# Substitutions in a minibinder directed at a group 1 truncated hemoglobin

The target was a group 1 truncated hemoglobin from an Oxalobacteraceae bacterium.

Target sequence: MRCFKQTTLRRWGRMLAAVALLAGCAATQSPATLYERLGGLPAITALVDKSVDRHVADPRTHHTFDGINLKALKASIVSQVCNASGGPCKYEGATMIEAHRELAITPLQFDVVIGHIRASLDELHVGAREQQELLQIILPMKPDIVGH

Starting binder sequence: SEEEREERWKKLKKEFKRFLLIIIRLYLNQYKAKNKGASEEEKKKRKKKYKKEMEESVDRFIEIKKKEGKIDNDEEVEELRKLFEKEFKRFFKQ

The predicted pose of the binder on its target:
Amino acid sequence: MRCFKQTTLRRWGRMLAAVALLAGCAATQSPATLYERLGGLPAITALVDKSVDRHVADPRTHHTFDGINLKALKASIVSQVCNASGGPCKYEGATMIEAHRELAITPLQFDVVIGHIRASLDELHVGAREQQELLQIILPMKPDIVGH
Amino acid sequence: SEEEREERWKKLKKEFKRFLLIIIRLYLNQYKAKNKGASEEEKKKRKKKYKKEMEESVDRFIEIKKKEGKIDNDEEVEELRKLFEKEFKRFFKQ
Repeated sequence: MRCFKQTTLRRWGRMLAAVALLAGCAATQSPATLYERLGGLPAITALVDKSVDRHVADPRTHHTFDGINLKALKASIVSQVCNASGGPCKYEGATMIEAHRELAITPLQFDVVIGHIRASLDELHVGAREQQELLQIILPMKPDIVGH
Repeated sequence: SEEEREERWKKLKKEFKRFLLIIIRLYLNQYKAKNKGASEEEKKKRKKKYKKEMEESVDRFIEIKKKEGKIDNDEEVEELRKLFEKEFKRFFKQ
């Protein structure tokens, strides 16, 4: 939603109408959070469930899950996504640097994770804008996750 | 050969230490989050519950690696369990 407040001083007759319209612009938008637009906890749970299952099935990554309690892992990721997307969940966990310290995550491994997230978003028919906004939250974490 | 066994064992211990970091950090994060405002008795009960769940994860890891032929005997199993106890104590001091 674009607010335009141009008050260049010479076209006052025409500008009085434009100013009135522009003044109303700021009051019209209270954007739903990304959390709400994704569909809340049910949608985030489905996304995480599908993404983790894709990782577990992937020959490139499946051994990293040997022995791990997937229910607990999924619940942790759901809380993190809920919090990061503006939802009501609390995330009190470690920073991305601390959570991934000494795991030696490679750039290839990170890119595989992103690919599975993208595929899961597509399969769940998440809108293009919501997909991009979620990825814009996750992608900047790469320097904090890779190589530590 | 004995040299091949030692190299395989060294690699497995490295893999196990990485696995431990993942599960311990996962449960520590939940422990800290759930303990906000909790009594000392609730914290102690949760710590015991989480330790049991992590022990189950350790058992699953060991069973998978036994099936893959990477763990051959009870002494190797006991060494991994002792390493878990050491790392659990280090991270869950509180």

All structures and binding outcomes described here were predicted in silico rather than measured.

## The binder's first and second helices

The first variant gave the binder glutamate in place of Gln30, arginine in place of Lys32, proline in place of Ala33 and asparagine in place of Ser57. It was predicted to bind far less tightly than the starting design, which remained the reference. Ser57 had hydrogen-bonded to the backbone of target Gly67 and Ala33 had rested against target Glu92, whereas the other two contributed little contact. No reliable complex emerged, so the responsible substitution could not be identified.

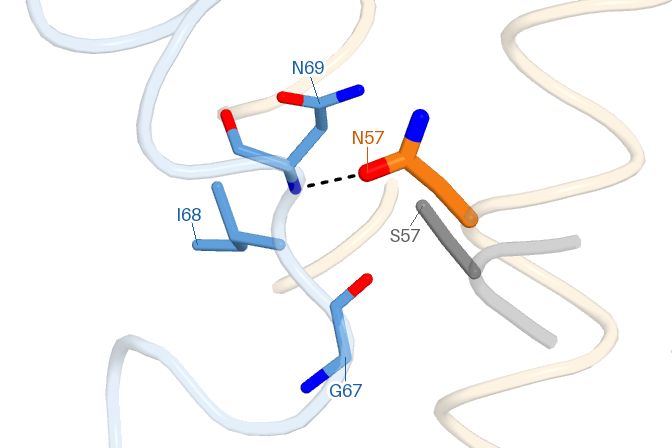
Asparagine in place of Ser57 near target Gly67, Ile68 and Asn69, with the old side chain in gray, the new one in orange and target residues in blue. The close-ups each come from a single predicted structure, whose polar contacts are dashed; the description keeps to bonds found in a majority of the models.

With leucine in place of Phe19, Ala33 and Glu68, and glutamate in place of Leu26, the modelled interaction was strongly disfavoured, and no definite binding position was found. In the reference, Phe19 lay against target Gly67 and Ile68, and Leu26 against target Ala72 and Leu73. Placing a carboxylate on the latter nonpolar patch was a plausible cost, perhaps outweighing any relief from removing the binder's Glu68 from beside the similarly charged target Asp66.

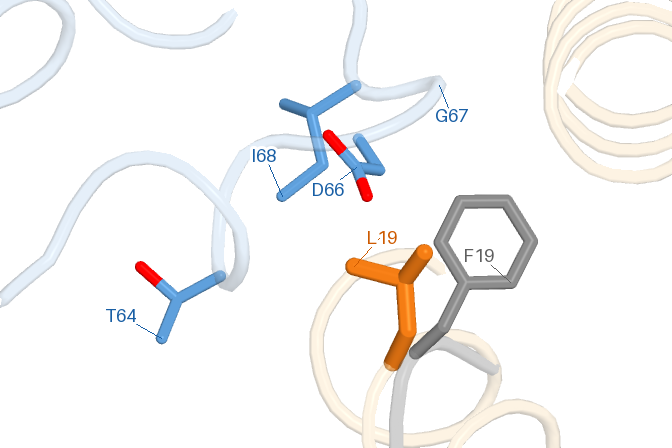
Leucine in place of Phe19, overlaid on the reference pose near target Thr64, Asp66, Gly67 and Ile68.

Tryptophan in place of Leu21, valine in place of Ile22, methionine in place of Arg25 and threonine in place of Ile64 amounted to a large predicted downgrade, leaving the complex unresolved. Leu21 and Ile22 had both touched target Leu103, Arg25 had hydrogen-bonded to the backbone of target Arg101, and Ile64 had leaned on target Asp66. The combination probably disturbed the nonpolar fit, and methionine could not reproduce arginine's hydrogen bonding.

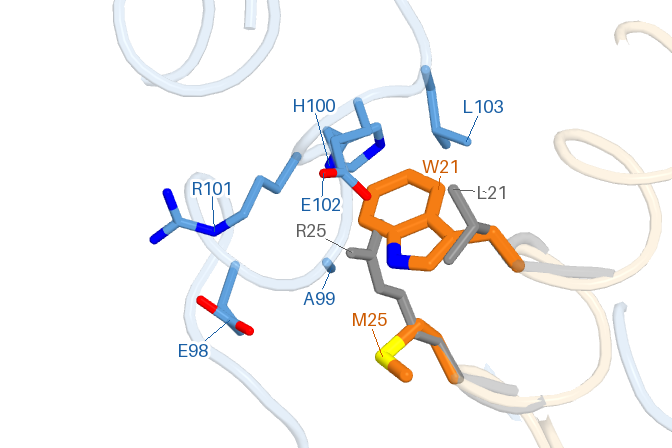
Methionine in place of Arg25 and tryptophan in place of Leu21, overlaid on the reference pose beside target Glu98 to Leu103.

Asparagine in place of Ile23, tyrosine in place of Ala33 and glutamate in place of both Arg25 and Lys65 made predicted binding much weaker, with no trustworthy arrangement of the chains. Lys65 had formed a salt bridge with target Asp66, which glutamate would be expected to repel. Glu25 might have suited the charge of target Arg101, but it could not donate arginine's hydrogen bond to the backbone there.

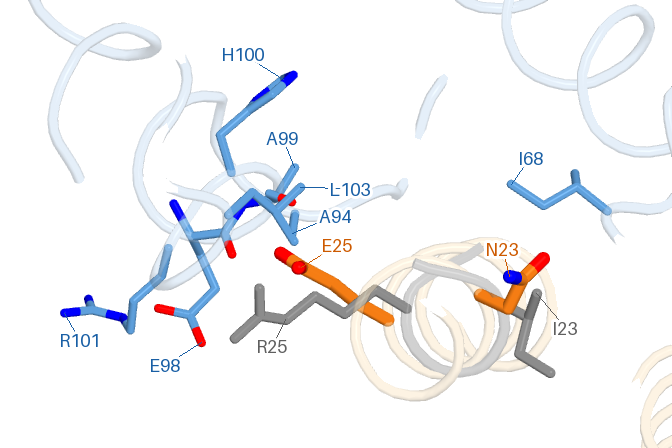
Glutamate in place of Arg25 and asparagine in place of Ile23, overlaid on the reference pose near target Ile68, Ala99 and Arg101.

Under the variant with threonine in place of Ile22 and histidine in place of Arg60, association was heavily disfavoured in the model, which gave no dependable complex. Ile22 had spanned target Ile68 and Leu103, a greasy setting for a hydroxyl group. Arg60 had reached the backbone of target Gly67, a hydrogen bond that the shorter histidine might have missed. Either change could have accounted for the loss.

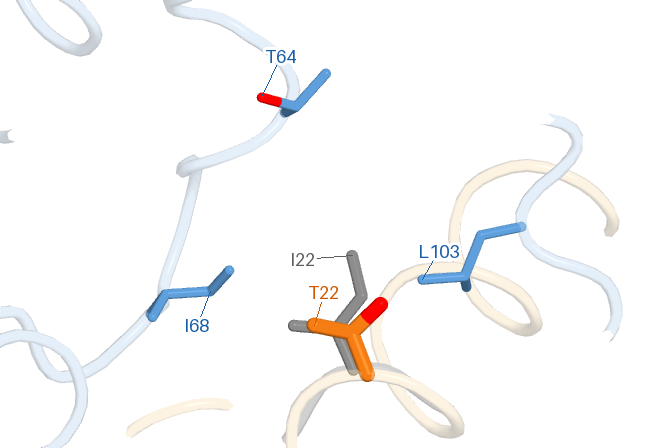
Threonine in place of Ile22, overlaid on the reference pose near target Thr64, Ile68 and Leu103.

## The contacts around target Glu92

Tryptophan in place of Arg25, asparagine in place of Ala33 and Lys36, and histidine in place of Glu68 constituted a predicted downgrade, and the starting design was again retained. Trp25 sat against target Ser76 and Tyr91, hydrogen-bonding to the latter, instead of occupying arginine's site at target Ala99 and Arg101. Asn36 lost the lysine's salt bridge to target Glu92, and the binder's Ile22 left target Leu103. The new contacts apparently did not repay these losses.

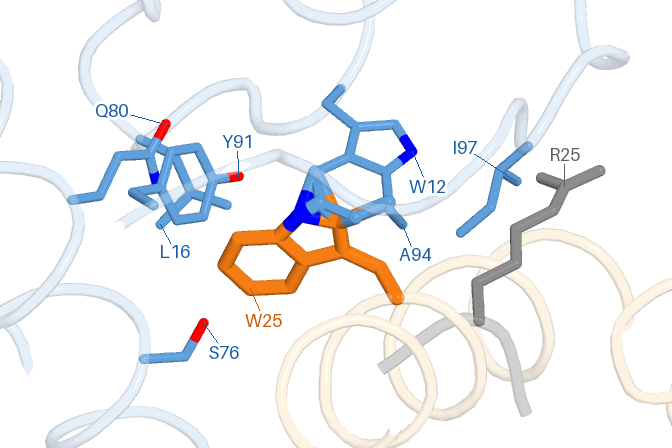
Tryptophan in place of Arg25, with target residues including Ser76, Gln80 and Tyr91.

Proline in place of Ala33, together with asparagine in place of Arg46, made the binder adhere more tightly in the prediction, and this variant became the reference. Pro33 only grazed target Glu92, and position 46 had no lasting contact in either form. The binder's Asn29 gained a hydrogen bond to target Tyr91, while its Tyr27 lost one to target Asn69. These contacts did not clearly explain the gain, although proline alone now seemed an unlikely cause of the first variant's result.

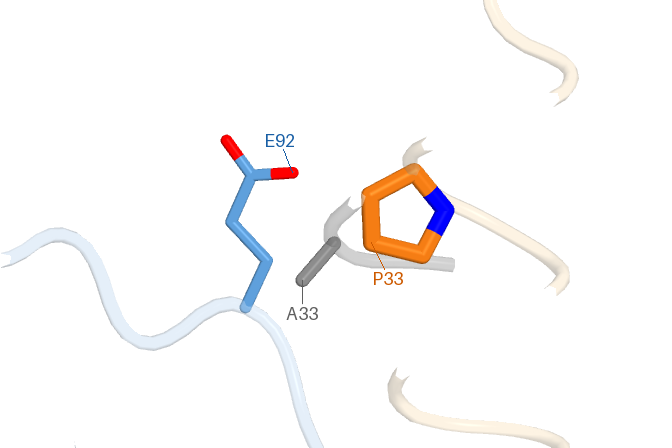
Proline in place of Ala33 beside target Glu92.

## The first helix and the target segments flanking it

With asparagine in place of Phe19 as the sole substitution, the predicted interaction was favoured, and the change was carried forward. Phenylalanine had covered target Gly67 and Ile68, whereas asparagine hydrogen-bonded to the backbone of target His63 and Asp66 and rested on target Thr64. A small amide presumably satisfied backbone groups that an aromatic ring could not. Elsewhere, the binder's Arg90 gained a salt bridge to target Glu102 and Tyr27 recovered its bond to target Asn69, although Asn29 lost its bond to target Tyr91 and Arg18 no longer pressed on target Leu103.

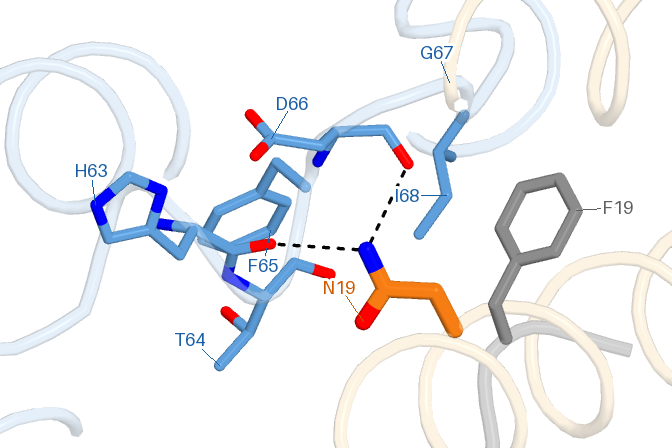
Asparagine in place of Phe19 alongside target His63 to Ile68.

Glutamine in place of Arg8 and aspartate in place of Asn29 were essentially neutral for computed binding, and neither was adopted. Position 8 made no persistent contact. Asp29, like asparagine, lay against target Gly93 and hydrogen-bonded to the backbone of target Ala94, suggesting that the size and polarity of this side chain mattered more than its charge.

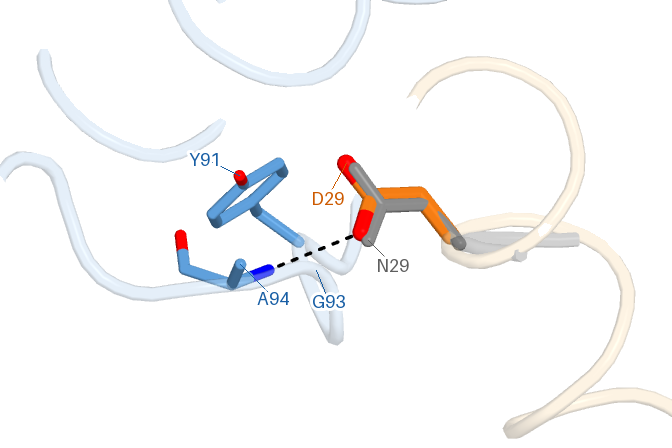
Aspartate in place of Asn29 near target Tyr91, Gly93 and Ala94.

Glutamine in place of Glu15, arginine in place of Lys17, valine in place of Ile23 and aspartate in place of Asn29 tightened predicted binding, and all four entered the reference. Gln15 removed a negative charge near target Asp66 and settled against target His63. Arg17 formed a salt bridge with target Glu102, which lysine had scarcely reached. Val23 made firmer contact with target Ile68, Asp29 preserved the earlier contacts, and the binder's Tyr27 again lost its bond to target Asn69. A better match to the two acidic target residues was a reasonable explanation, though neither change was tested alone.

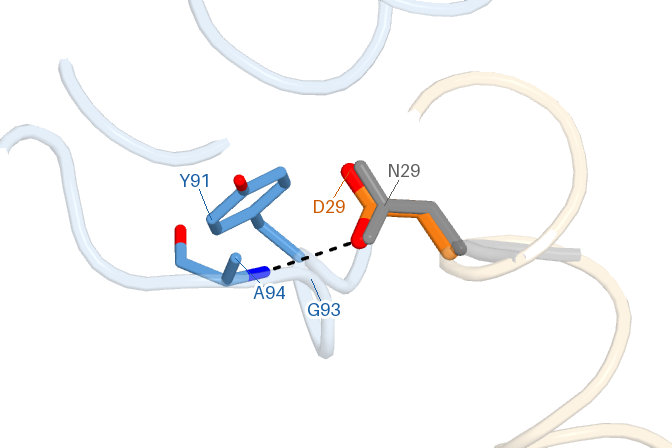
Aspartate in place of Asn29, drawn with target Tyr91, Gly93 and Ala94.

Under glutamine in place of Arg18, valine in place of Asn19, serine in place of Arg25 and aspartate in place of Glu53, the computed interaction was severely disfavoured, and the binder had no well-defined placement. Arg18 and Glu53 had been marginal contacts. Valine, however, could not make the side-chain hydrogen bonds of Asn19, and serine was probably too short to replace those from Arg25 to the backbone of target Glu98 and Arg101.

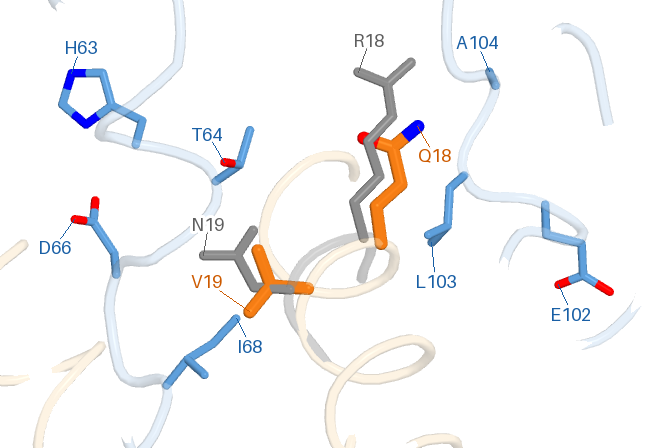
Valine in place of Asn19 and glutamine in place of Arg18, overlaid on the reference pose near target His63, Thr64, Asp66 and Leu103.

Isoleucine in place of Val23, asparagine in place of Asp29, glutamate in place of Lys49 and serine in place of Asn73 formed a neutral set in the prediction, so the reference stood. The two reversions kept their contacts with target Ile68, Gly93 and Ala94, and positions 49 and 73 had no stable target partner. This pointed, indirectly, to Gln15 and Arg17 as the likelier sources of the preceding improvement.

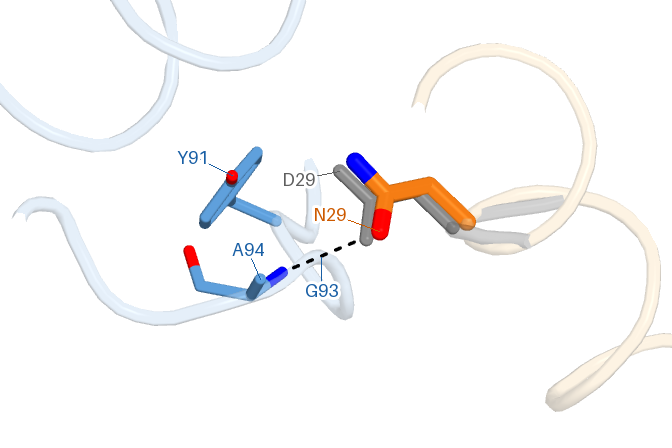
Asparagine in place of Asp29 near target Tyr91, Gly93 and Ala94.

## The third helix and the contacts at target Gly67

Glutamate in place of the binder's Phe91 was by itself predicted to loosen binding greatly, and no credible complex was obtained. Phe91 had made no sustained contact with the target, so the interface offered no direct explanation. The phenylalanine may have supported the packing of the binder's own helices, a role for which a charged residue would be poorly suited.

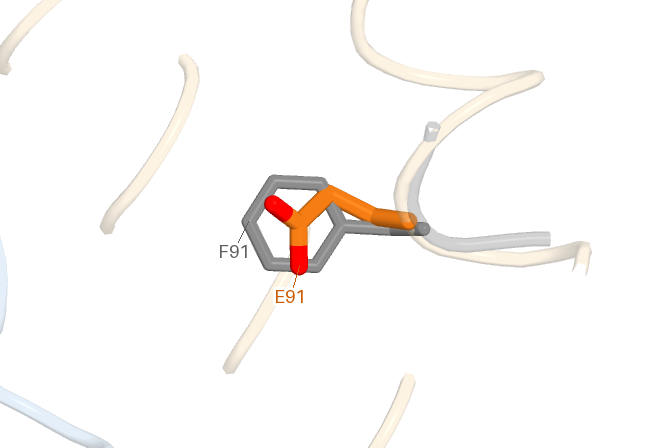
Glutamate in place of Phe91, overlaid on the reference pose, with no target residue near enough to be drawn.

With isoleucine in place of Val77, the modelled interaction was largely unaffected, and valine was retained. Neither residue engaged the target consistently. The binder's Tyr27 regained its hydrogen bond to target Asn69 and touched target Ala72, but that bond had come and gone without tracking the outcomes and appeared dispensable.

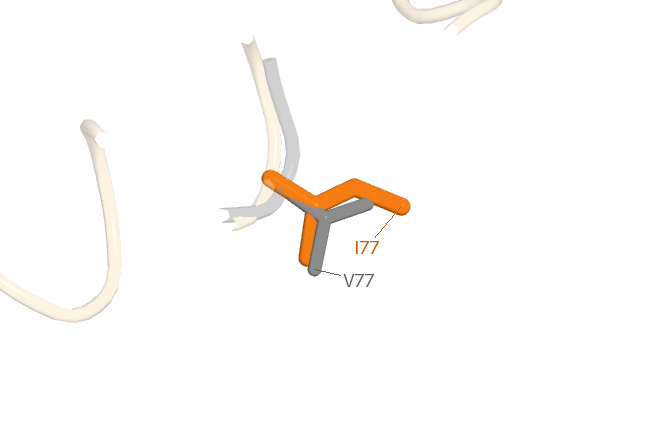
Isoleucine in place of Val77, with no target residue within drawing range.

Phenylalanine in place of Arg17, alanine in place of Asp29, proline in place of Ser57 and methionine in place of Arg60 represented a major predicted downgrade, without a settled binding mode. The replaced residues had supplied the salt bridge to target Glu102 and hydrogen bonds to the backbone of target Ala94 and Gly67. None of the new side chains could provide these, and proline may also have distorted the second helix.

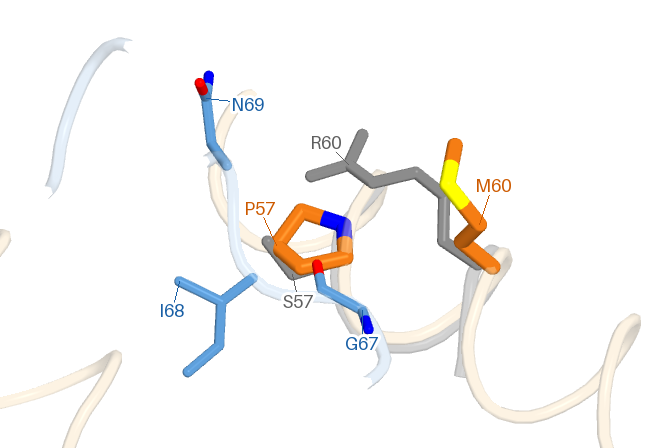
Methionine in place of Arg60 and proline in place of Ser57, overlaid on the reference pose near target Gly67, Ile68 and Asn69.

## The interface as a whole

The best design was the tenth variant, which carried Gln15, Arg17, Asn19, Val23, Asp29, Pro33 and Asn46. It was predicted to bind far better than the starting design, through a confidently modelled interface.

Final binder sequence: SEEEREERWKKLKKQFRRNLLIVIRLYLDQYKPKNKGASEEEKKKNKKKYKKEMEESVDRFIEIKKKEGKIDNDEEVEELRKLFEKEFKRFFKQ

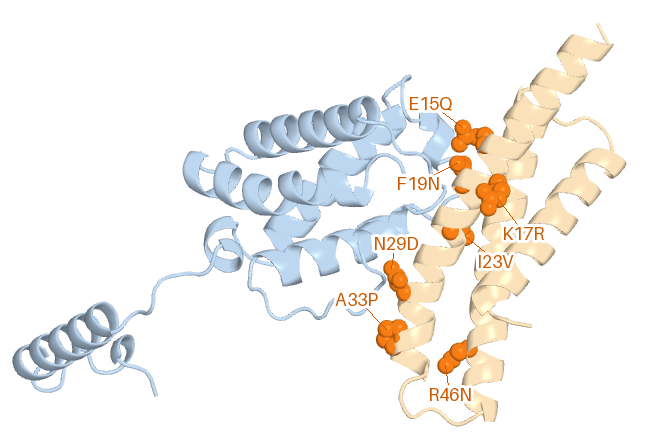
The final complex, with the target in pale blue, the binder in pale orange and side chains differing from the start as orange spheres.

The predictions favoured a nonpolar centre surrounded by polar side chains that reached the target's backbone. Binder Leu21, Ile22, Leu26 and either valine or isoleucine at position 23 covered target Ile68, Ala72, Leu73 and Leu103. Around them, the best-supported preference was for asparagine over phenylalanine at position 19, facing target His63 and Asp66. Binder Arg25 bonded to target Glu98 and Arg101, Ser57 and Arg60 to target Gly67, and either asparagine or aspartate at position 29 to target Ala94.

The favoured designs also met acidic target residues with positive charge, pairing binder Arg17 and Arg90 with Glu102, Lys36 with Glu92, and Lys65 with Asp66. Neutral glutamine seemed preferable to glutamate at position 15, and proline was accommodated at position 33.

The predictions argued against polar residues at binder positions 22 and 26, an acid at position 65, and replacement of Arg25, Ser57 or Arg60, although these cautions all rested on combined substitutions. The one loss traced to a single substitution came from glutamate in place of Phe91, which favoured retaining that aromatic residue even though it had no steady contact with the target.